# Designing a minibinder against a DUF4375 domain-containing protein

The target was a DUF4375 domain-containing protein from Clostridiaceae, possibly a single domain of the full protein.

Target sequence: MEKETCNIICIEKDQERNAIIELTENEDTVTIKFSVGELVLTKEGDNYFETLIKLREELEKMDIKLLCKGCCKNVYPSGMLLNMGAGRNAYTLIYGEQAKRNSLVDIFDTCLLDEYATIQEQSEYFENWILSLRR

Starting 68-residue minibinder: DEEFNFEFFLYDFLNFLEAQGFSEEELEAFKQLFIEVYEKSKDDKAFKDYFYSVAKELIKEKNELLSQ

Co-folded model of the target and the binder:
């Protein structure tokens, strides 16, 4: 059982707060425990990116923006990253440019508020990126 | 149903292999194999599932070598 702790800034009601993110990895599952003040949310899944989505579904209902790369508009994992790894890394995507290994980021690295996107906005960017490769 | 982008899938797989330490010679061989198999494939899902299984076997073999 691997365990890791990250400190990530989140925005709640226009205020920065320090969230404690605990990551646990077993052979088949990963767990993300999010803590800010008295709020504690724990999600479990097959990989970190999809488990982060489950956490974000709750955070979006609470209007809490978690400022990590996995919540950035132009950051998205591929099928290989989700199927072969724990979903810890994702590509930084630029329209018209193919994904390259040097564009990989750790989804729990810090991002800027200007880079933040909702789950839907992030997914839409990825779909548009796919379309941009055909032109 | 989303359109399958073969080039993204191919480069994603090659990026994975490069991160696992495969040589450029080996990457080129895999690239040629991918293209040949895809050209004969009629089912994008079966094609993807096959190569995901190949990647899992490659990781398994690499991990066994590292544990020796």
């Amino acid at each position: 059982m691997e365990k890791e702790t990250c400190n990530i800034i989140c925005i709640e009601k226009d205020q920065e707060r320090n969230a404690i993110i605990e990551l646990t990895e077993n052979e088949d599952t990963v767990t993300i425990k999010f803590s800010v003040g008295e709020l504690v949310l724990t999600k479990e899944g097959d990989n970190y990116f999809e488990t982060l989505i489950k956490l974000r579904e709750e955070l979006e209902k609470m209007d809490i923006k978690l400022l990590c790369k996995g919540c950035c508009k132009n950051v998205y994992p591929s099928g290989m990253l989700l199927n072969m790894g724990a979903g810890r890394n994702a590509y930084t995507l630029i329209y018209g440019e193919q994904a390259k290994r040097n564009s990989l980021v750790d989804i729990f690295d810090t991002c800027l508020l200007d880079e933040y996107a909702t789950i839907q906005e992030q997914s839409e960017y990825f779909e548009n990126w796919i379309l941009s490769l055909r032109r | 149903d989303e359109e399958f982008n073969f080039e993204f899938f191919l480069y994603d797989f090659l990026n994975f292999l490069e991160a696992q330490g495969f040589s450029e010679e080996e990457l080129e061989a895999f690239k040629q194999l991918f293209i040949e198999v895809y050209e004969k494939s009629k089912d994008d899902k079966a094609f993807k599932d096959y190569f995901y299984s190949v990647a899992k076997e490659l990781i398994k073999e690499k991990n066994e070598l590292l544990s020796q």

The target's site comprised helical residues (G79, M80, L81, N83, M84, R101, F126, E127, W129, I130, L131 and L133), the strand residue Y91, and loop residues S78, Q98, A99 and K100. Throughout, residues numbered 78 or higher are the target's, and lower numbers are the binder's.

All structures and changes in binding were predicted by computation, and none was checked experimentally. Each step modified the baseline, meaning the best design so far. The first baseline was the starting design, which could not be reliably placed on the target.

## The N-terminal loop and first helix

Step 1, E3F/N15W, left predicted binding about the same. The swaps added aromatic side chains to the binder's N-terminal loop and first helix, but its placement remained uncertain, and they were not kept.

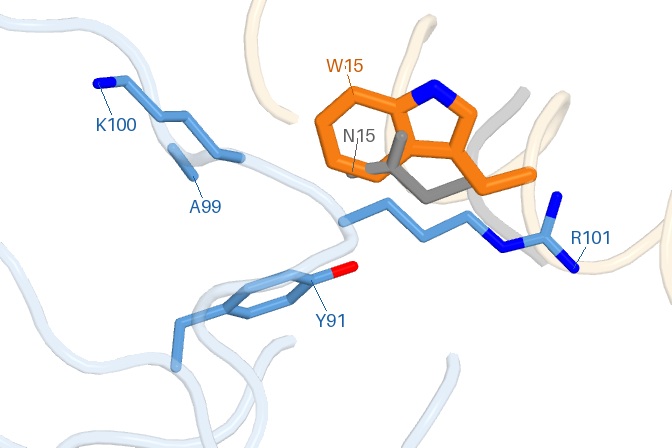
N15W is shown near target Y91, A99, K100 and R101, with the old side chain gray, the new one orange and target residues blue. Only one of the repeated predictions is pictured each time, with dashes for its possible hydrogen bonds; the text goes by what most predictions agree on, which may be fewer bonds.

In step 2, E3G/D12A/F13W was predicted to bind worse and was discarded. It removed two negative charges and enlarged an aromatic residue. Neither design had a dependable binding mode, so contacts could not explain the decline.

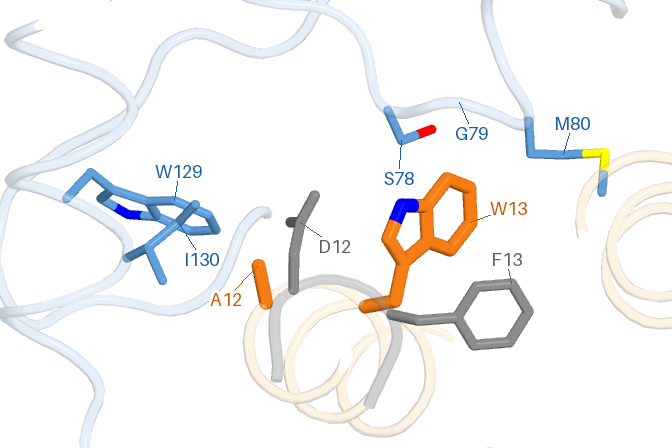
D12A/F13W is shown near target S78, G79, M80, W129 and I130, with the old binder laid onto the new pose.

Step 3 made E3F/N15W/A19D/N63Q, which was predicted to bind better and became the baseline. An interface now emerged: F3 lay against the target's E127 and L131, W15 covered Y91, A99, K100 and R101, and D19 formed a salt bridge with R101. Q63, in the third helix, made no lasting contact. Since the aromatic pair alone had not helped, the added swaps mattered. The charge pairing of D19 was the likelier cause, although it was not separated from N63Q.

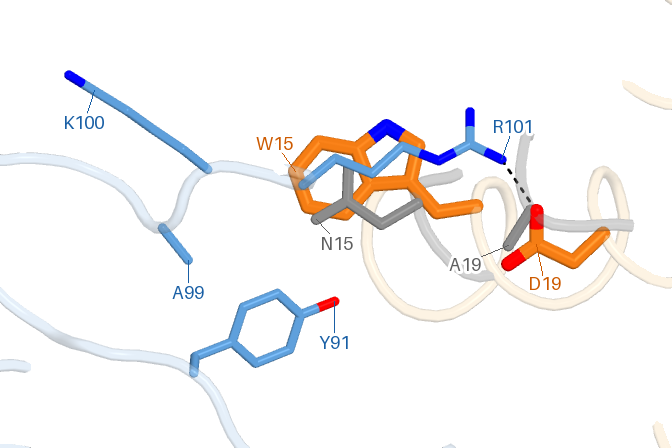
N15W and A19D are shown with target Y91, A99, K100 and R101.

The single swap of step 4, F13S, was also predicted to bind better and was carried forward. Serine touched the target's M80, as phenylalanine had, while D12 lost a hydrogen bond to the M80 backbone and A55 lost contact with M80. These losses did not explain the gain, though a small residue may have eased crowding beside the methionine.

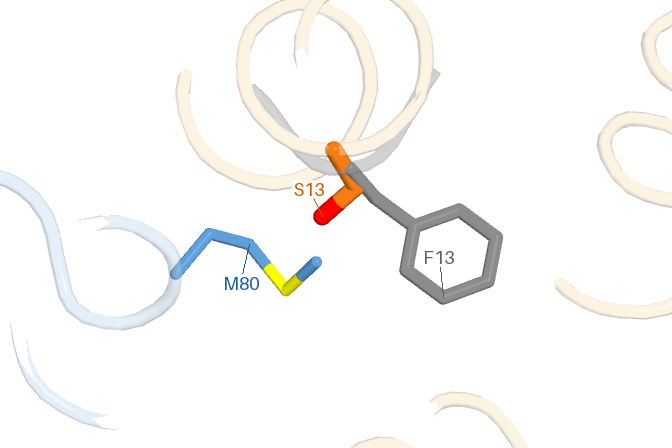
F13S is shown beside target M80.

Step 5, F3E/F8Y/F16W, was predicted to bind much worse and was dropped. Its position on the target became uncertain. In the baseline, F3 had met E127, I130 and L131; F8 had nestled among S78, Y91, Q98, A99, F126 and W129; and F16 had rested on M80, M84 and G85. Glutamate could have been repelled by E127, and either larger aromatic could have fitted poorly.

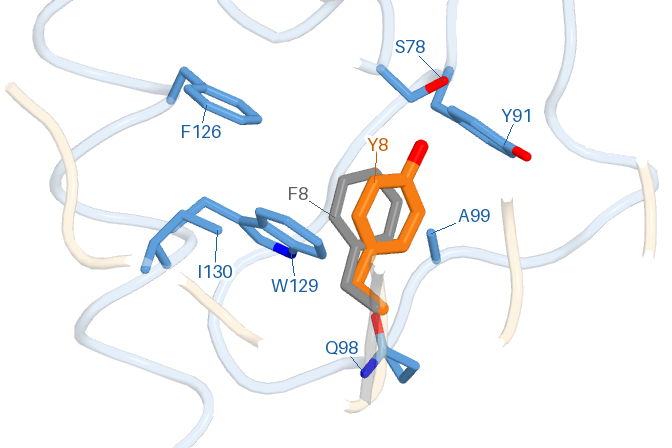
F8Y is shown among target S78, Y91, Q98, A99, F126, W129 and I130, with the variant laid onto the earlier design's pose.

For step 6, E7D/F8Y/F16A, the prediction was again much worse binding, and the baseline stood. D7, like E7, only grazed Q98. Y8 retained the phenylalanine's neighbours and added I130, whereas A16 reached M80 but lost M84 and G85. Reduced coverage of the methionines, or a hydroxyl in the largely nonpolar pocket, could have been responsible.

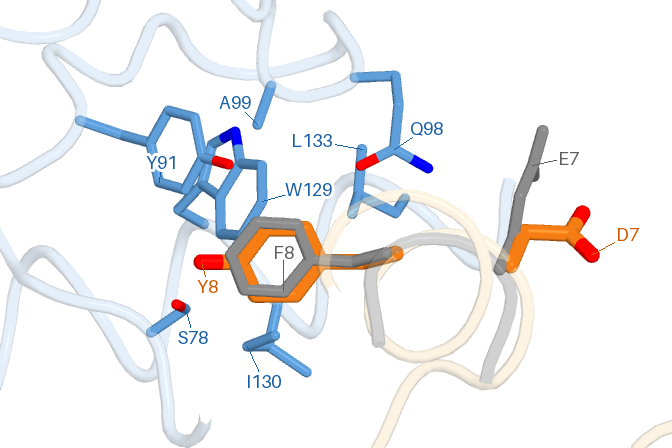
F8Y and E7D are shown with target S78, Y91, Q98, A99, W129, I130 and L133.

## The third helix and the methionine patch

Step 7 introduced F51I/K56R into the third helix; the variant was predicted to bind better and replaced the baseline. I51 gave up the phenylalanine's contact with M80, while R56 lay along M84 as lysine had. Elsewhere, F9 gained M80, and Y52 and I59 lost M84. The packing around the methionines had rearranged, but the contacts offered no clear reason for the improvement.

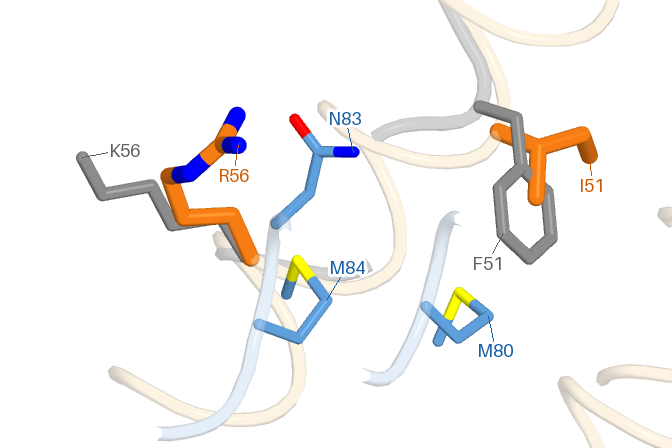
K56R and F51I are shown near target M80, N83 and M84.

With F3Q/F16H/R56Q, step 8 was predicted to bind much worse and was set aside. Both glutamines preserved their predecessors' contacts, and H16 kept M80 and M84 but lost G85. F8 gained Q98, while F9 and S13 lost M80. Polar replacements for the phenylalanines probably buried nonpolar surface less favorably, even where they still touched it.

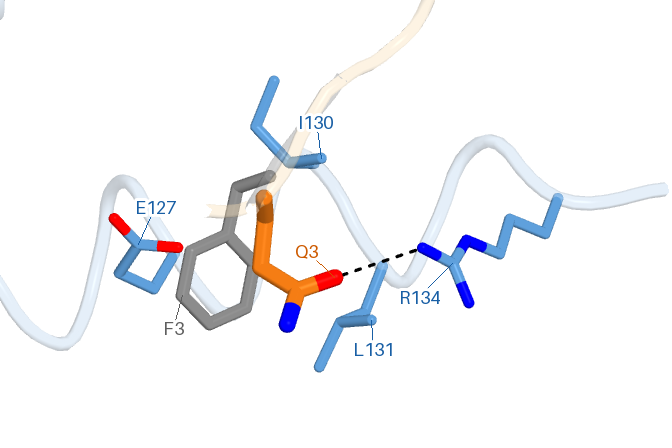
F3Q is shown with target E127, I130, L131 and R134.

## The face spanning Y91, Q98 and R101

Step 9 tested W15D alone, which was predicted to bind worse and was not retained. Aspartate touched only R101, giving up Y91, A99 and K100. New contacts from F8 to I130 and from D12 to the M80 backbone did not compensate. Broad coverage by the indole ring appeared more valuable here than another negative charge near R101.

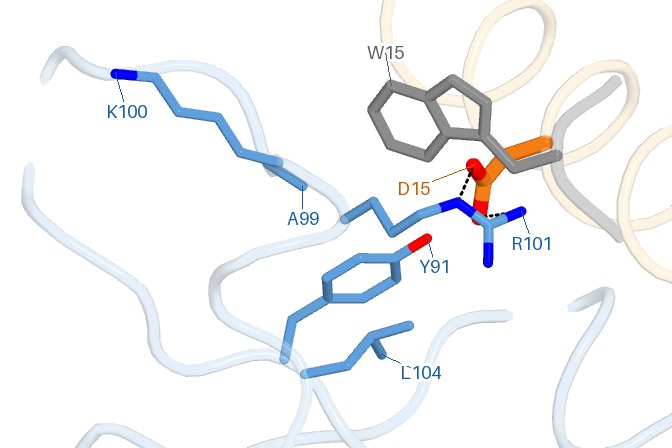
W15D is shown with target Y91, A99, K100, R101 and L104.

In step 10, E2P/Y11L/F16M was predicted to bind better and became the baseline. P2 brushed I130 and L131, and L11 met Q98, where neither predecessor had held a contact. M16 kept M80 and M84 and exchanged G85 for L81, perhaps because its flexible chain conformed to this nonpolar patch. E7 gained a hydrogen bond to Q98 as N5 lost one, and F8 also contacted Q98. D12 gained the M80 backbone hydrogen bond but lost packing against Y91. No single swap could be credited.

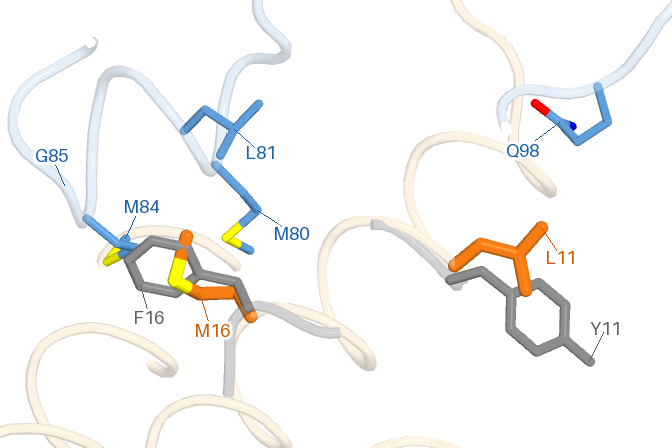
F16M and Y11L are shown with target M80, L81, M84, G85 and Q98.

Much worse binding was predicted for step 11, F4E/M16F/D19N, which was discarded. E4 lost the phenylalanine's light touch on I130, F16 traded L81 for G85, and N19 reduced the R101 salt bridge to a hydrogen bond. The binder shifted: P2 engaged Q98, W129 and I130, while F3 left E127 and L131, and N5 left I130. Earlier baselines had accommodated F16, so the lost charge pair or the disturbed loop seemed the more likely cause.

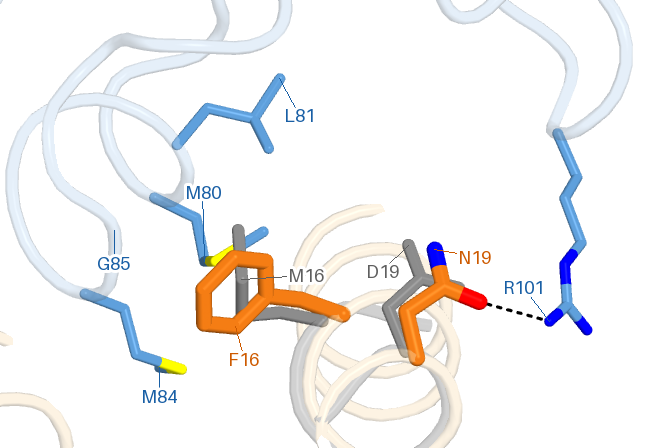
M16F and D19N are shown with target M80, L81, M84, G85 and R101, with the old binder laid onto the new pose.

Step 12, F3Y, was predicted to bind about equally well, and the baseline kept F3. Tyrosine made the same contacts with E127 and L131, suggesting that this loop position tolerated a hydroxyl on its ring.

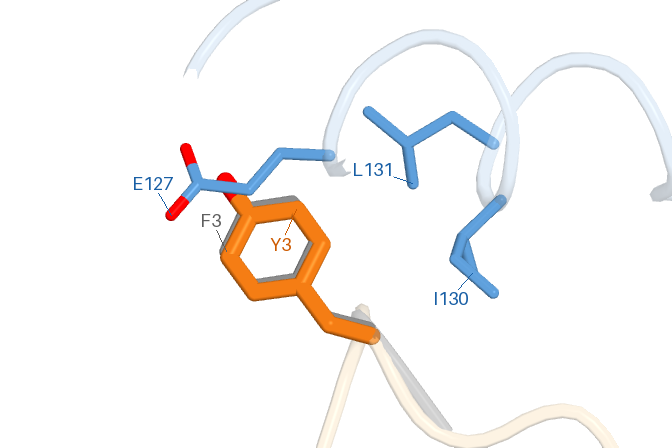
F3Y is shown with target E127, I130 and L131.

## The flanks of the interface

The step 13 variant, E7I/E18R/A55I/I59V, was predicted to bind much worse and was rejected. No reliable complex was obtained. Isoleucine could not replace the hydrogen bond from E7 to Q98, and arginine put a positive charge where E18 had paired with R101. A55 had abutted M80 and M84, and I59 had met M84, so resizing them may also have spoiled the fit.

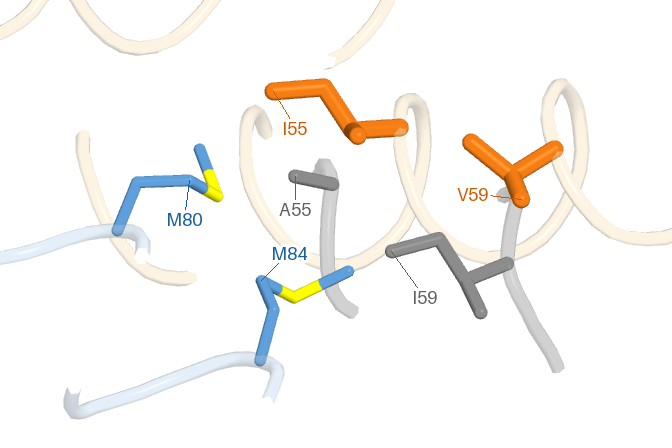
A55I and I59V are shown beside target M80 and M84.

Step 14 combined F3S/E7Q/E18W/Y52T and was likewise predicted to bind much worse. It could not be placed with confidence and was not kept. The swaps removed the ring facing E127 and L131, the charge facing R101, and the tyrosine spread across G79, M80, N83 and M84. Glutamine could in principle still have bonded to Q98, but the individual effects were unresolved.

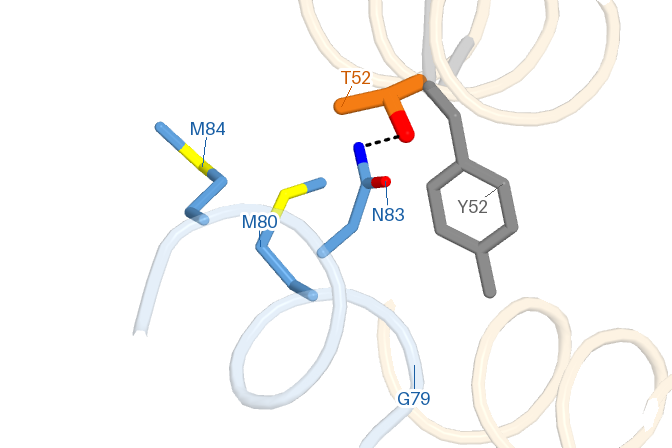
Y52T is shown with target G79, M80, N83 and M84.

N5F/E7L/E18Q/Y52T, in step 15, was predicted to bind much worse and left the baseline unchanged. Its binding mode was also undefined. Phenylalanine added bulk where N5 had fitted against I130 and L133, and leucine could not hydrogen-bond to Q98. As in step 14, the E18 charge and Y52 ring were both removed, making them plausible but unproven contributors.

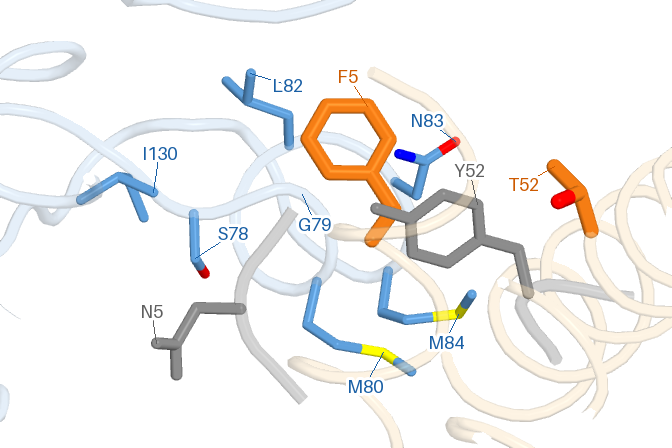
N5F and Y52T are shown with target S78, G79, M80, L82, N83, M84 and I130, with the variant laid onto the earlier design's pose.

## The middle of the first helix

Step 16 made only D12Q, which was predicted to bind much worse and was dropped. The binder no longer had a reliable placement. D12 had packed against S78 and M80 and hydrogen-bonded to S78, Y91 and the M80 backbone. Glutamine is longer and neutral, and probably could not reproduce this compact network.

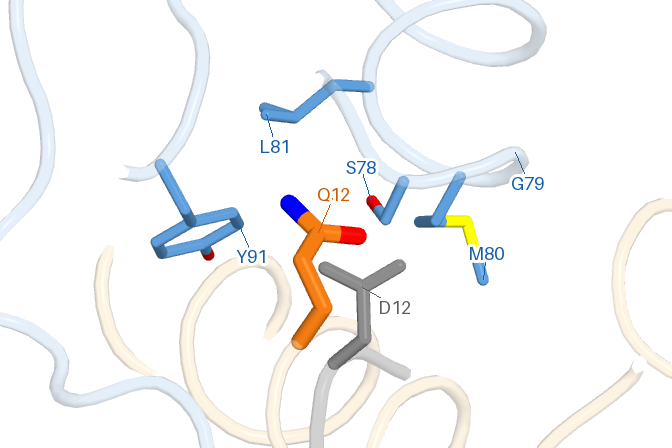
D12Q is shown with target S78, G79, M80, L81 and Y91.

In step 17, W15L was predicted to bind worse and was not adopted. Leucine kept Y91 and R101 and added a backbone hydrogen bond with R101, but lost A99 and K100. F8 gained I130, while E7 lost its bond to Q98. Both leucine and aspartate had thus uncovered the same target loop, suggesting that the size of tryptophan mattered.

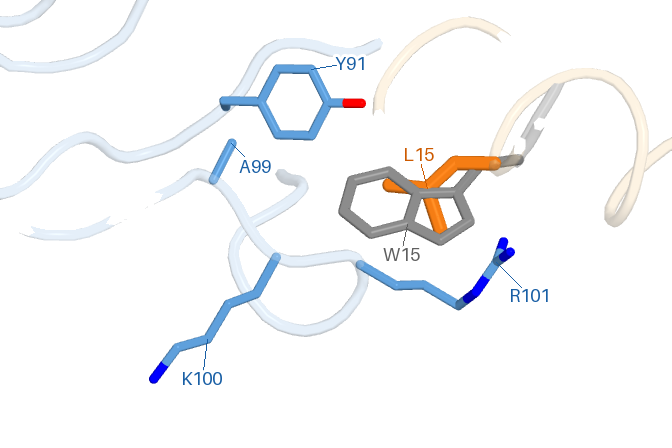
W15L is shown with target Y91, A99, K100 and R101.

## The assembled interface

The best design was that of step 10, carrying E2P/E3F/Y11L/F13S/N15W/F16M/A19D/F51I/K56R/N63Q. It was predicted to bind much better than the starting design, with a confidently modelled interface.

Final sequence: DPFFNFEFFLLDSLWMLEDQGFSEEELEAFKQLFIEVYEKSKDDKAFKDYIYSVARELIKEKQELLSQ

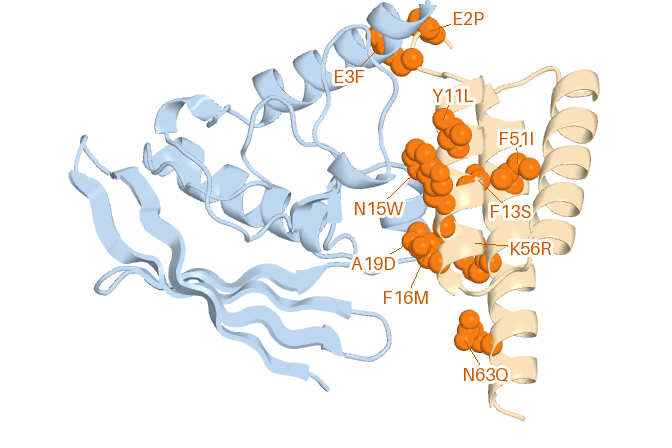
The final complex is shown with the target pale blue, the binder pale orange, and side chains that differ from the start as orange spheres.

The predictions favored a first helix that combined precise polar contacts with broad nonpolar coverage. Single swaps gave the clearest guidance: aspartate at binder position 12 for the target's S78, Y91 and M80 backbone; tryptophan at 15 across Y91 and A99 to R101; serine over phenylalanine at 13 beside M80; and either phenylalanine or tyrosine at 3, against E127 and L131.

Combined swaps and modelled contacts gave more tentative support to phenylalanine at 8, in the pocket lined by Y91, F126 and W129, and to methionine at 16, over M80, L81 and M84. They also favored acids at 18 and 19 facing R101, E7 and L11 beside Q98, and Y52, A55, R56 and I59 around the target's methionines.

The predictions argued most directly against glutamine at 12 and smaller side chains at 15. Removing the acids near R101, adding a hydroxyl at 8, shrinking Y52, or putting small or polar residues at 16 also appeared unfavorable, although these changes were only tested alongside others.